# Fitting an antibody to a charged helical surface

A surface rich in lysine, glutamate and aspartate poses a chemical problem: a binder must replace the water it strips from those charges while also fitting the nonpolar side chains between them. Here that surface belongs to a bacterial Sel1 repeat family protein, and the binder is an antibody Fv. All structures are computed, so every effect on binding is a prediction rather than a measurement.

Target sequence: MKLQEFKKLLSASQPPQDFPLPLQALWYEAKGDWHHAHHLAQSAGDKAGAWVHAYLHRKEGDLSNAAYWYSRAGQTPPQSPLATEWEDITQALLQQHT

Starting Fv: VH: EVQLVQSGAEVKKPGSSVKVSCKASGGIFRDYAFSWVRQAPGQGLEWMGGINLYAELTNYAQKFQGRVTITADESTSTAYMELSSLRSEDTAVYYCARRGDSSASKGGAYFSWGQGTLVTVSS VL: NFMLTQPHSVSESPGKTVTISCTRSSGNIEGNFVYWYQQRPGSAPTTVIYRNDKRPSGVPDRFSGSIDSSSNSASLTISGLKTEDEADYYCQSSDTGLLYLVFGGGTKLTVL

Predicted starting complex, target first:
């Protein structure tokens, strides 16, 4: 699935239930539901979840907590805008899913 | 810090349309969502709809569905709200609001409000 | 969908403390952030509390926010009241769906 196809799913009332929790978290964050996104990312328990978790803390401005989760994800904290990071994570996770 | 400057007051006839602009400065324009909120004389705040640029997603309150169009132009850092088929009860101050600040360290933590645009609908 | 219920008005003397409640009708108050806005007559709203309990730069520390899960409510507390605090105060939260915001009905604060 390509990024543009994922964005079309944002018009639905819920994410595809067969998606990994980190992808569902990105769906909820784009919908403005940071709390639910954070819960799903934390619950995933893997590097993809840690990556989304780091992004969520960067978006809320908790940079020390974000740095911890970037390390857990094996990712370097990006210099790019938050919107670019959301797209980058989503593209990477969609490639892993398919 | 994000600052939002709206277009000037407008007087409109019933049945016409109005398009209010909201120019943002500070922060990264597409990182955060915009909301449009109106306030009729003596009334509370009423959410009309919003747009998320990076998600390419627009949502409208059911009351305004079919009459409101919210758009944005990233190249000019400007959001727009167009309300059609105006009625006298659409007389209100229209606000744009954006969650954001210019620093990722603050994470778009609070809403910044435009100054408001008075739209008067009268014969 | 849900509603946020605020008292229509509150009043208190300068130097005292007021608390303005904001009760969520359905869903959990802690499930989404609560924001508080101050609106003085003739002016645009300004944010005084964001993400439940945080203050934007420039908002005095006498403004505080809290969440009470047991009553499914949020509160704005203003200590050391000043006459300049006389304004309308709105709480705001959200639910699922992009940019879907719900405002409380507003509370008129009168400072004697």

HC and LC mark the antibody's heavy and light chains, and numbering is sequential along each chain shown. Each mutant is built on and compared with the running best, initially the starting Fv.

## Around the CDR loops

LC G31, in CDR-L1, only grazes target H35. What does LC G31K do?

Result: Predicted affinity is higher, and the substitution joins the running best. The lysine's backbone hydrogen-bonds to target H35, so the benefit may come from a steadier loop more than from the added charge.

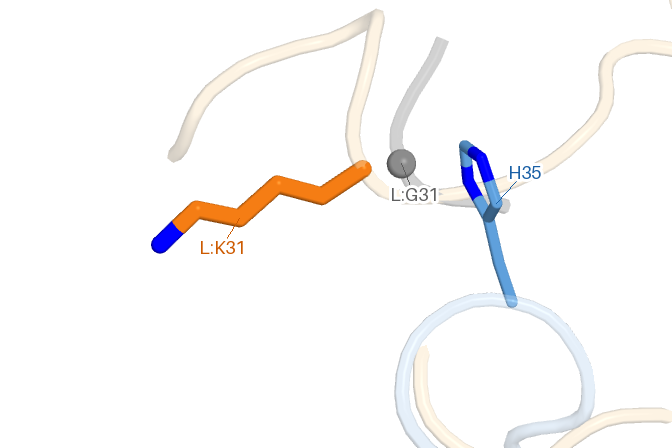
LC G31K beside target H35, with the old residue gray, the new one orange and the target's residues blue. Here and below, any dashes link polar atoms that lie close in one sampled model; the discussion ignores those that don't recur across predictions.

HC Y54, in CDR-H2, hydrogen-bonds to target E29 and K59, lies against A83 and W86, and bonds to K7 through its backbone. How does HC Y54F compare?

Result: The mutant has far lower predicted affinity and cannot be placed reliably on the target. Phenylalanine lacks only the hydroxyl, which suggests that this group's hydrogen bonds anchor the ring.

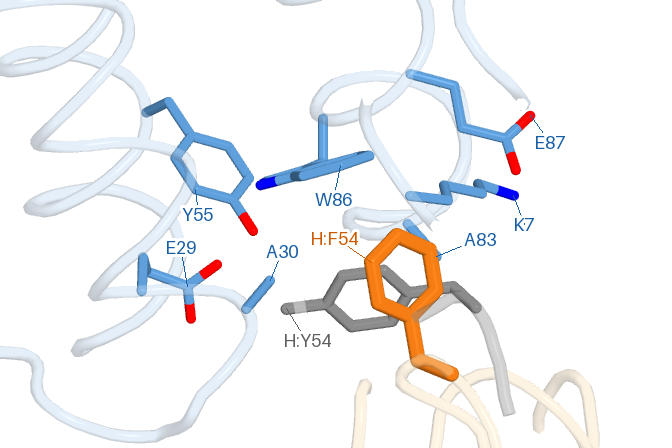
HC Y54F among target residues including E29, A83 and W86.

HC S105, in CDR-H3, has no stable contact with the target. What follows from HC S105N?

Result: Predicted affinity rises, and the substitution is carried forward. Asparagine only brushes target E60 and G61, but LC R51 now packs against target W34, and the LC G97 backbone bonds to target D33. The gain may be indirect, through better seating of the light chain.

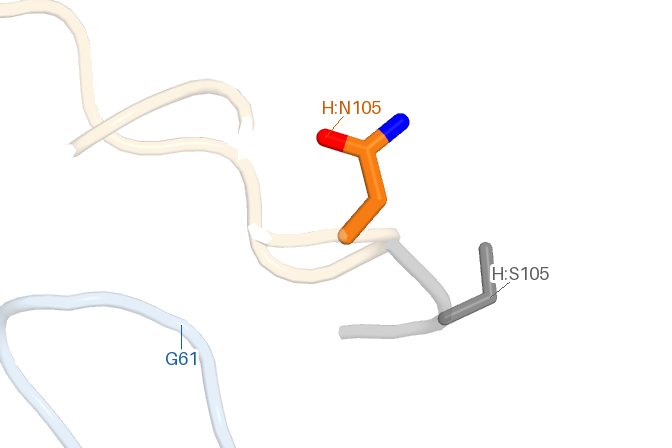
HC S105N near target G61, with the old binder laid onto the new pose.

LC R51, in CDR-L2, rests against target W34 and E60 and forms a salt bridge with the latter. How does LC R51W fare?

Result: Predicted affinity is far lower, and no dependable pose emerges. Tryptophan offers a broad packing surface, but its rigid, neutral ring probably cannot replace a flexible cation beside glutamate.

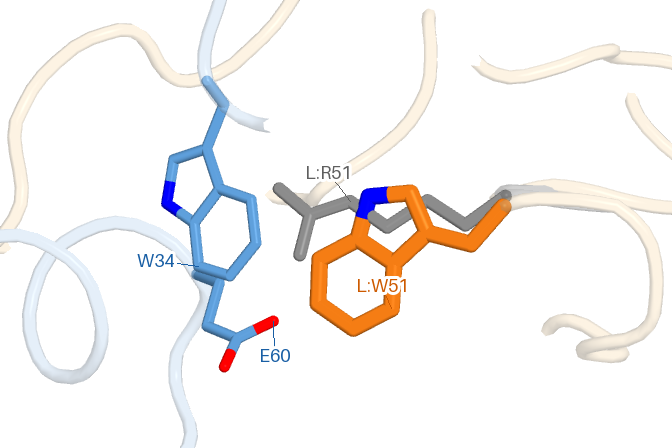
LC R51W laid onto the earlier pose, beside target W34 and E60.

## CDR-H2 and the target's N-terminal helix

HC A55 makes light contact with target K7, L10 and A30. What is the effect of HC A55V?

Result: Predicted affinity falls steeply, leaving the binding mode uncertain. Light contact need not mean spare room: branched valine may crowd the target or distort the loop next to HC Y54.

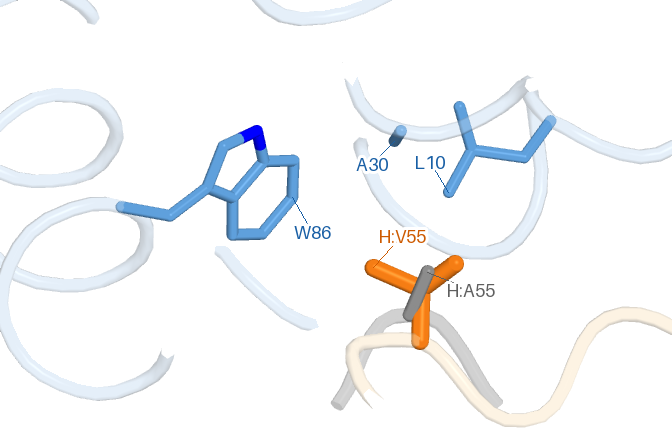
HC A55V with target L10, A30 and W86.

HC E56 hydrogen-bonds to target Q4 and lies along K7, forming a salt bridge with it. What happens with HC E56Q?

Result: The mutant is far lower in predicted affinity, with no well-defined complex. Glutamine keeps the size and can still hydrogen-bond, so the lost negative charge is the likely cause.

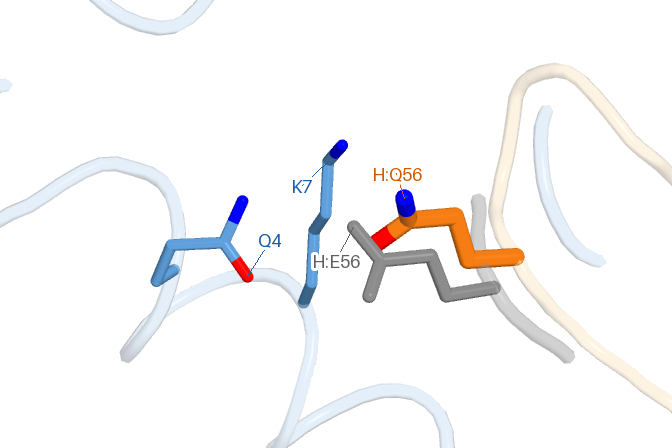
HC E56Q laid onto the earlier pose, near target Q4 and K7.

## CDR-L3 and the heavy-chain loops

LC G97, in CDR-L3, hydrogen-bonds through its backbone to target D33. What does LC G97V change?

Result: Predicted affinity is lower. Valine touches target S13, and its backbone bonds to target K31 instead. LC N32 picks up target D33, while LC T96 loses its packing against target H36. The loop seems to accept the side chain only by shifting unfavorably.

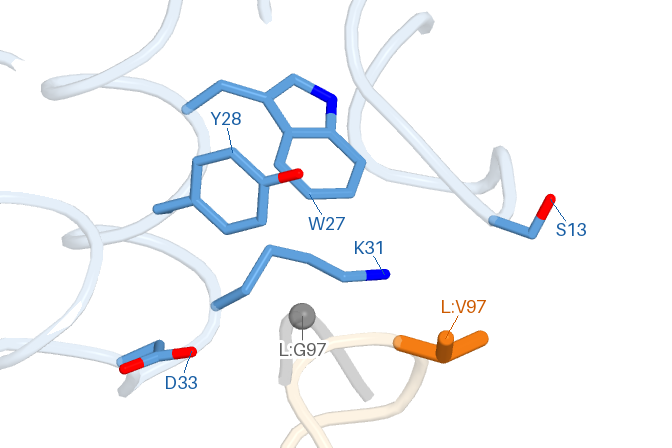
LC G97V among target S13, W27, Y28, K31 and D33.

HC D101, in CDR-H3, makes no persistent target contact. How does HC D101S compare with the running best?

Result: Its predicted affinity is far lower. The antibody adopts a different pose, with serine skimming target D62 and S64. Direct contacts do not explain the loss, though aspartate may help shape the loop.

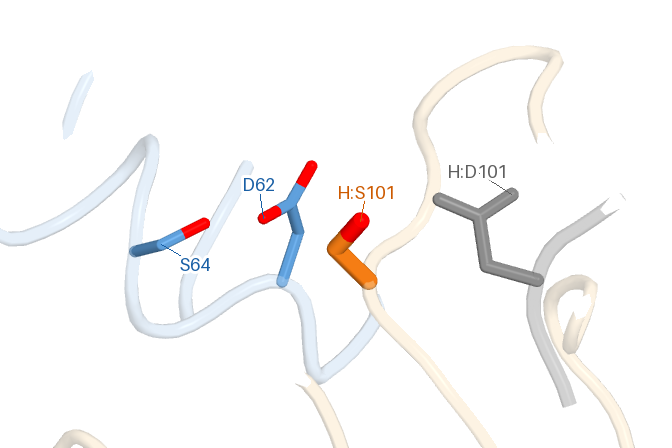
HC D101S near target D62 and S64, with the old binder laid onto the new pose.

HC Y54 still bonds to target K7, E29 and K59, and now packs against A30 as well as A83 and W86. What comes of HC Y54K?

Result: Predicted affinity drops sharply, and the model settles on no trustworthy pose. Lysine could in principle pair with target E29, but it has no ring and may repel target K59. Together with the phenylalanine mutant, this suggests that the site needs both ring and hydroxyl.

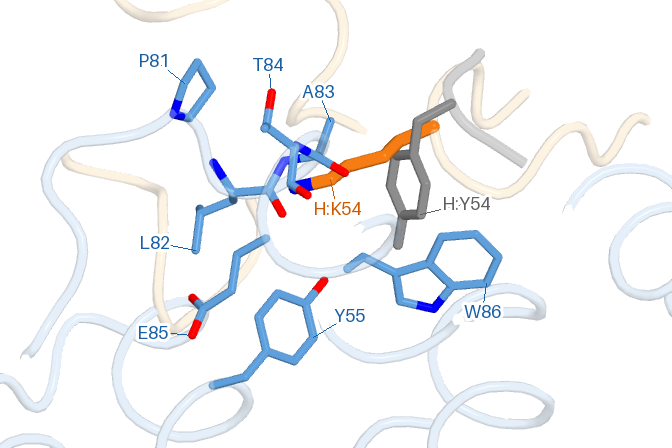
HC Y54K laid onto the earlier pose, with target residues including Y55, A83 and W86.

LC G97 retains its backbone bond to target D33 in the running best. How does LC G97W fare?

Result: Far lower predicted affinity follows, without a reliable placement. Tryptophan costs more than valine, consistent with limited space or a backbone turn that suits glycine.

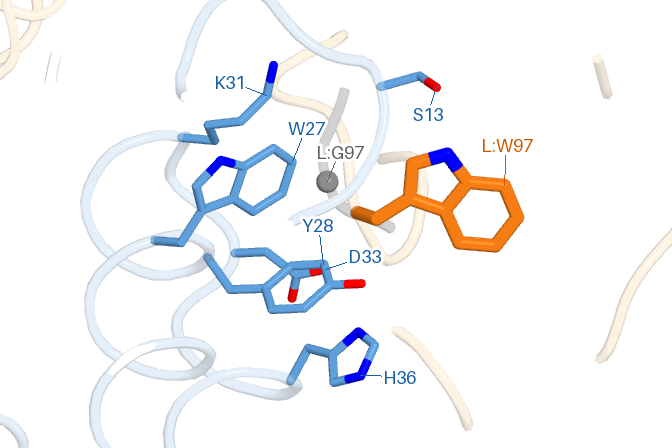
LC G97W with target residues including W27, Y28, K31 and D33.

LC L98 packs against target K31 in the starting Fv but has no steady partner in the running best. What does LC L98S do?

Result: Predicted affinity is far higher, and this mutant becomes the running best. Serine scarcely reaches target K31, yet HC Y32 gains a hydrogen bond to the target K59 backbone, and HC K106 packs against target E60 and D62. Replacing an unused hydrophobic group with a small polar one may let the whole Fv settle more closely.

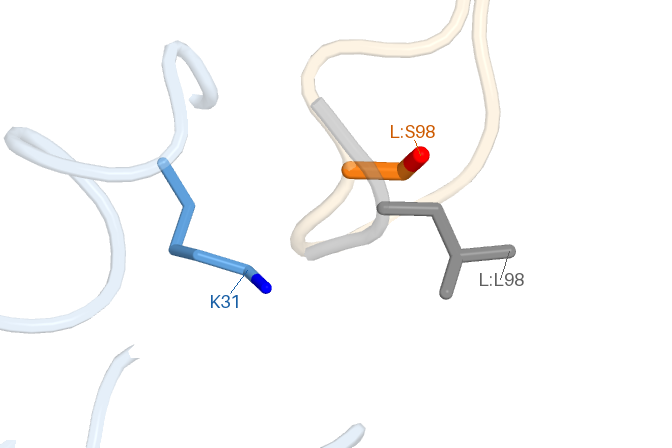
LC L98S beside target K31.

## Heavy-chain backbone bonds and packing

HC G108, in CDR-H3, shares a backbone-to-backbone hydrogen bond with target E60. What is the effect of HC G108I?

Result: The substitution lowers predicted affinity greatly. Isoleucine makes only glancing contact with target K59 and E60, while HC K106 loses its packing against target E60 and D62 and its salt bridge to D62. The added bulk probably pushes the loop away.

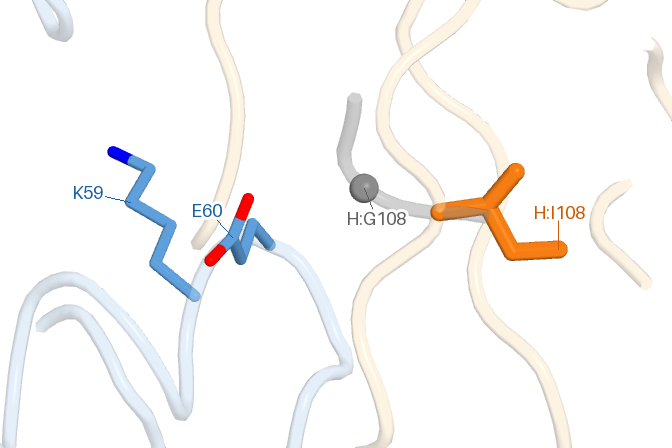
HC G108I near target K59 and E60.

HC D31, in CDR-H1, packs against target P81 and L82, hydrogen-bonds to the backbone of L82 and A83, and bonds to K59 through its own backbone. What happens with HC D31M?

Result: Predicted affinity is far lower, and the pose becomes uncertain. Aspartate is well suited to capping the exposed backbone NH groups where a helix begins, as one does at target L82. Methionine presumably forfeits that role.

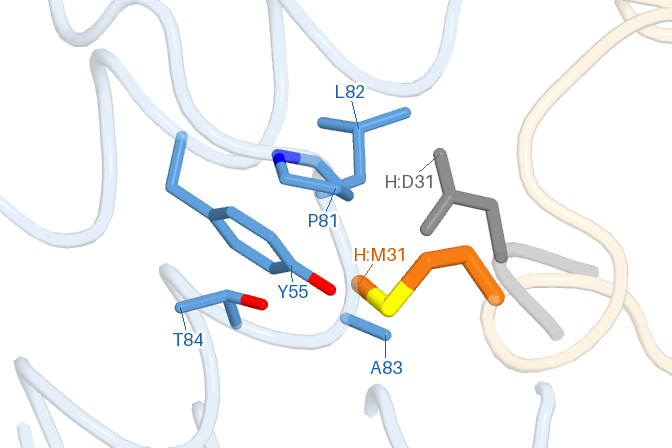
HC D31M laid onto the earlier pose, near target residues including P81, L82 and A83.

HC L57, in CDR-H2, lies against target L10 and K31. How does HC L57V compare?

Result: This mutant has much lower predicted affinity. Valine still meets target L10 but no longer K31, and HC K106 loses its packing against target E60 and D62. Leucine's extra reach may help hold the heavy chain in position.

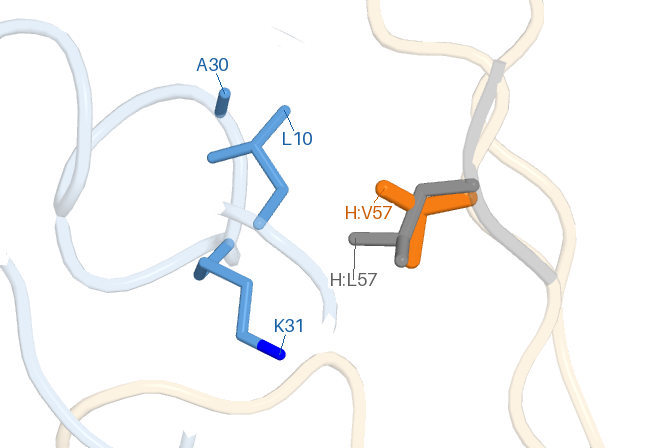
HC L57V with target L10, A30 and K31.

## CDR-L3 beside target K31

LC L99 packs against target K31. What follows from LC L99P?

Result: Predicted affinity falls a long way, and no convincing complex is modeled. Proline removes leucine's reach and a backbone NH while restricting the loop's shape, and any of these could contribute.

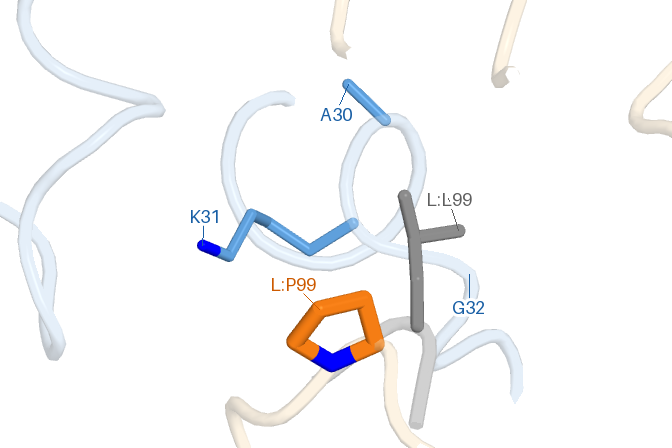
LC L99P laid onto the earlier pose, beside target A30, K31 and G32.

LC S98 just reaches target K31. What does LC S98D do?

Result: Predicted affinity is lower, so serine stays. Aspartate only grazes the lysine and forms no salt bridge, while HC K106 loses its packing against target E60 and D62 and its ion pair with D62. As with leucine here, the cost may lie in how the Fv is seated.

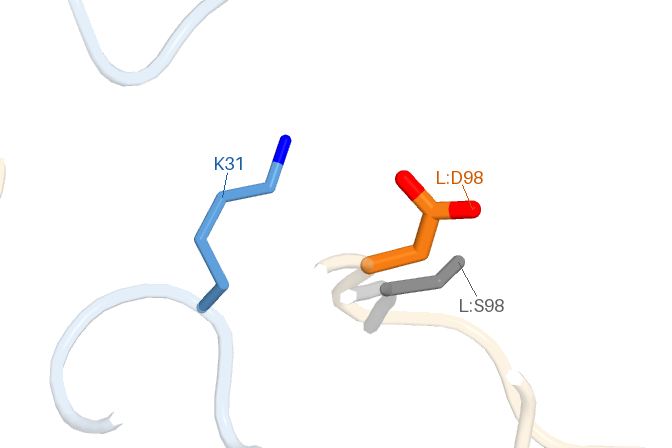
LC S98D beside target K31.

## What this target wants from a binder

The best design overall carries LC G31K, HC S105N and LC L98S. Its predicted affinity is far higher than that of the starting Fv, and its interface is modeled with confidence.

Final Fv: VH: EVQLVQSGAEVKKPGSSVKVSCKASGGIFRDYAFSWVRQAPGQGLEWMGGINLYAELTNYAQKFQGRVTITADESTSTAYMELSSLRSEDTAVYYCARRGDSSANKGGAYFSWGQGTLVTVSS VL: NFMLTQPHSVSESPGKTVTISCTRSSGNIEKNFVYWYQQRPGSAPTTVIYRNDKRPSGVPDRFSGSIDSSSNSASLTISGLKTEDEADYYCQSSDTGSLYLVFGGGTKLTVL

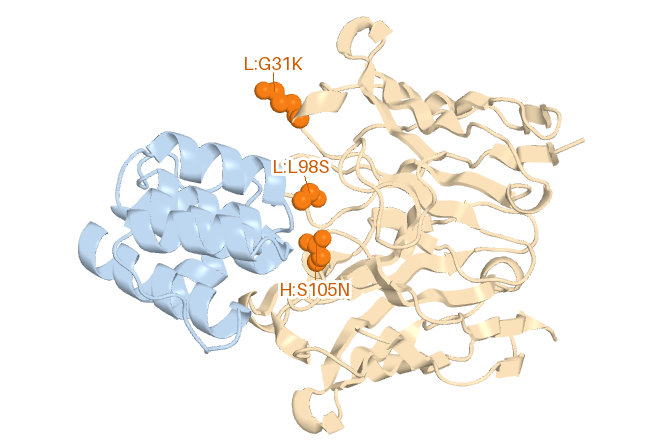
The final complex, with the target pale blue, the binder pale orange and the side chains that differ from the start as orange spheres.

The predictions favor an interface carried by closely matched polar groups: tyrosine at HC 54 for target E29, K59 and W86, aspartate at HC 31 for the target backbone at L82 and A83, glutamate at HC 56 for target K7, and arginine at LC 51 for target E60. Leucines at HC 57 and LC 99 supply nonpolar packing around target L10 and K31.

Around these anchors, the predictions favor lysine at LC 31, asparagine at HC 105 and a small, neutral serine at LC 98. All three touch the target only lightly, and the latter two appear to help by improving contacts elsewhere, including those of HC K106 with the target's E60 to D62 segment.

They disfavor added bulk at HC A55, HC G108 and LC G97, proline at LC 99, a shorter side chain at HC 57, and loss of an anchor's charge or hydroxyl. They also favor keeping HC D101, a reminder that a residue with no steady target contact is not necessarily free to change.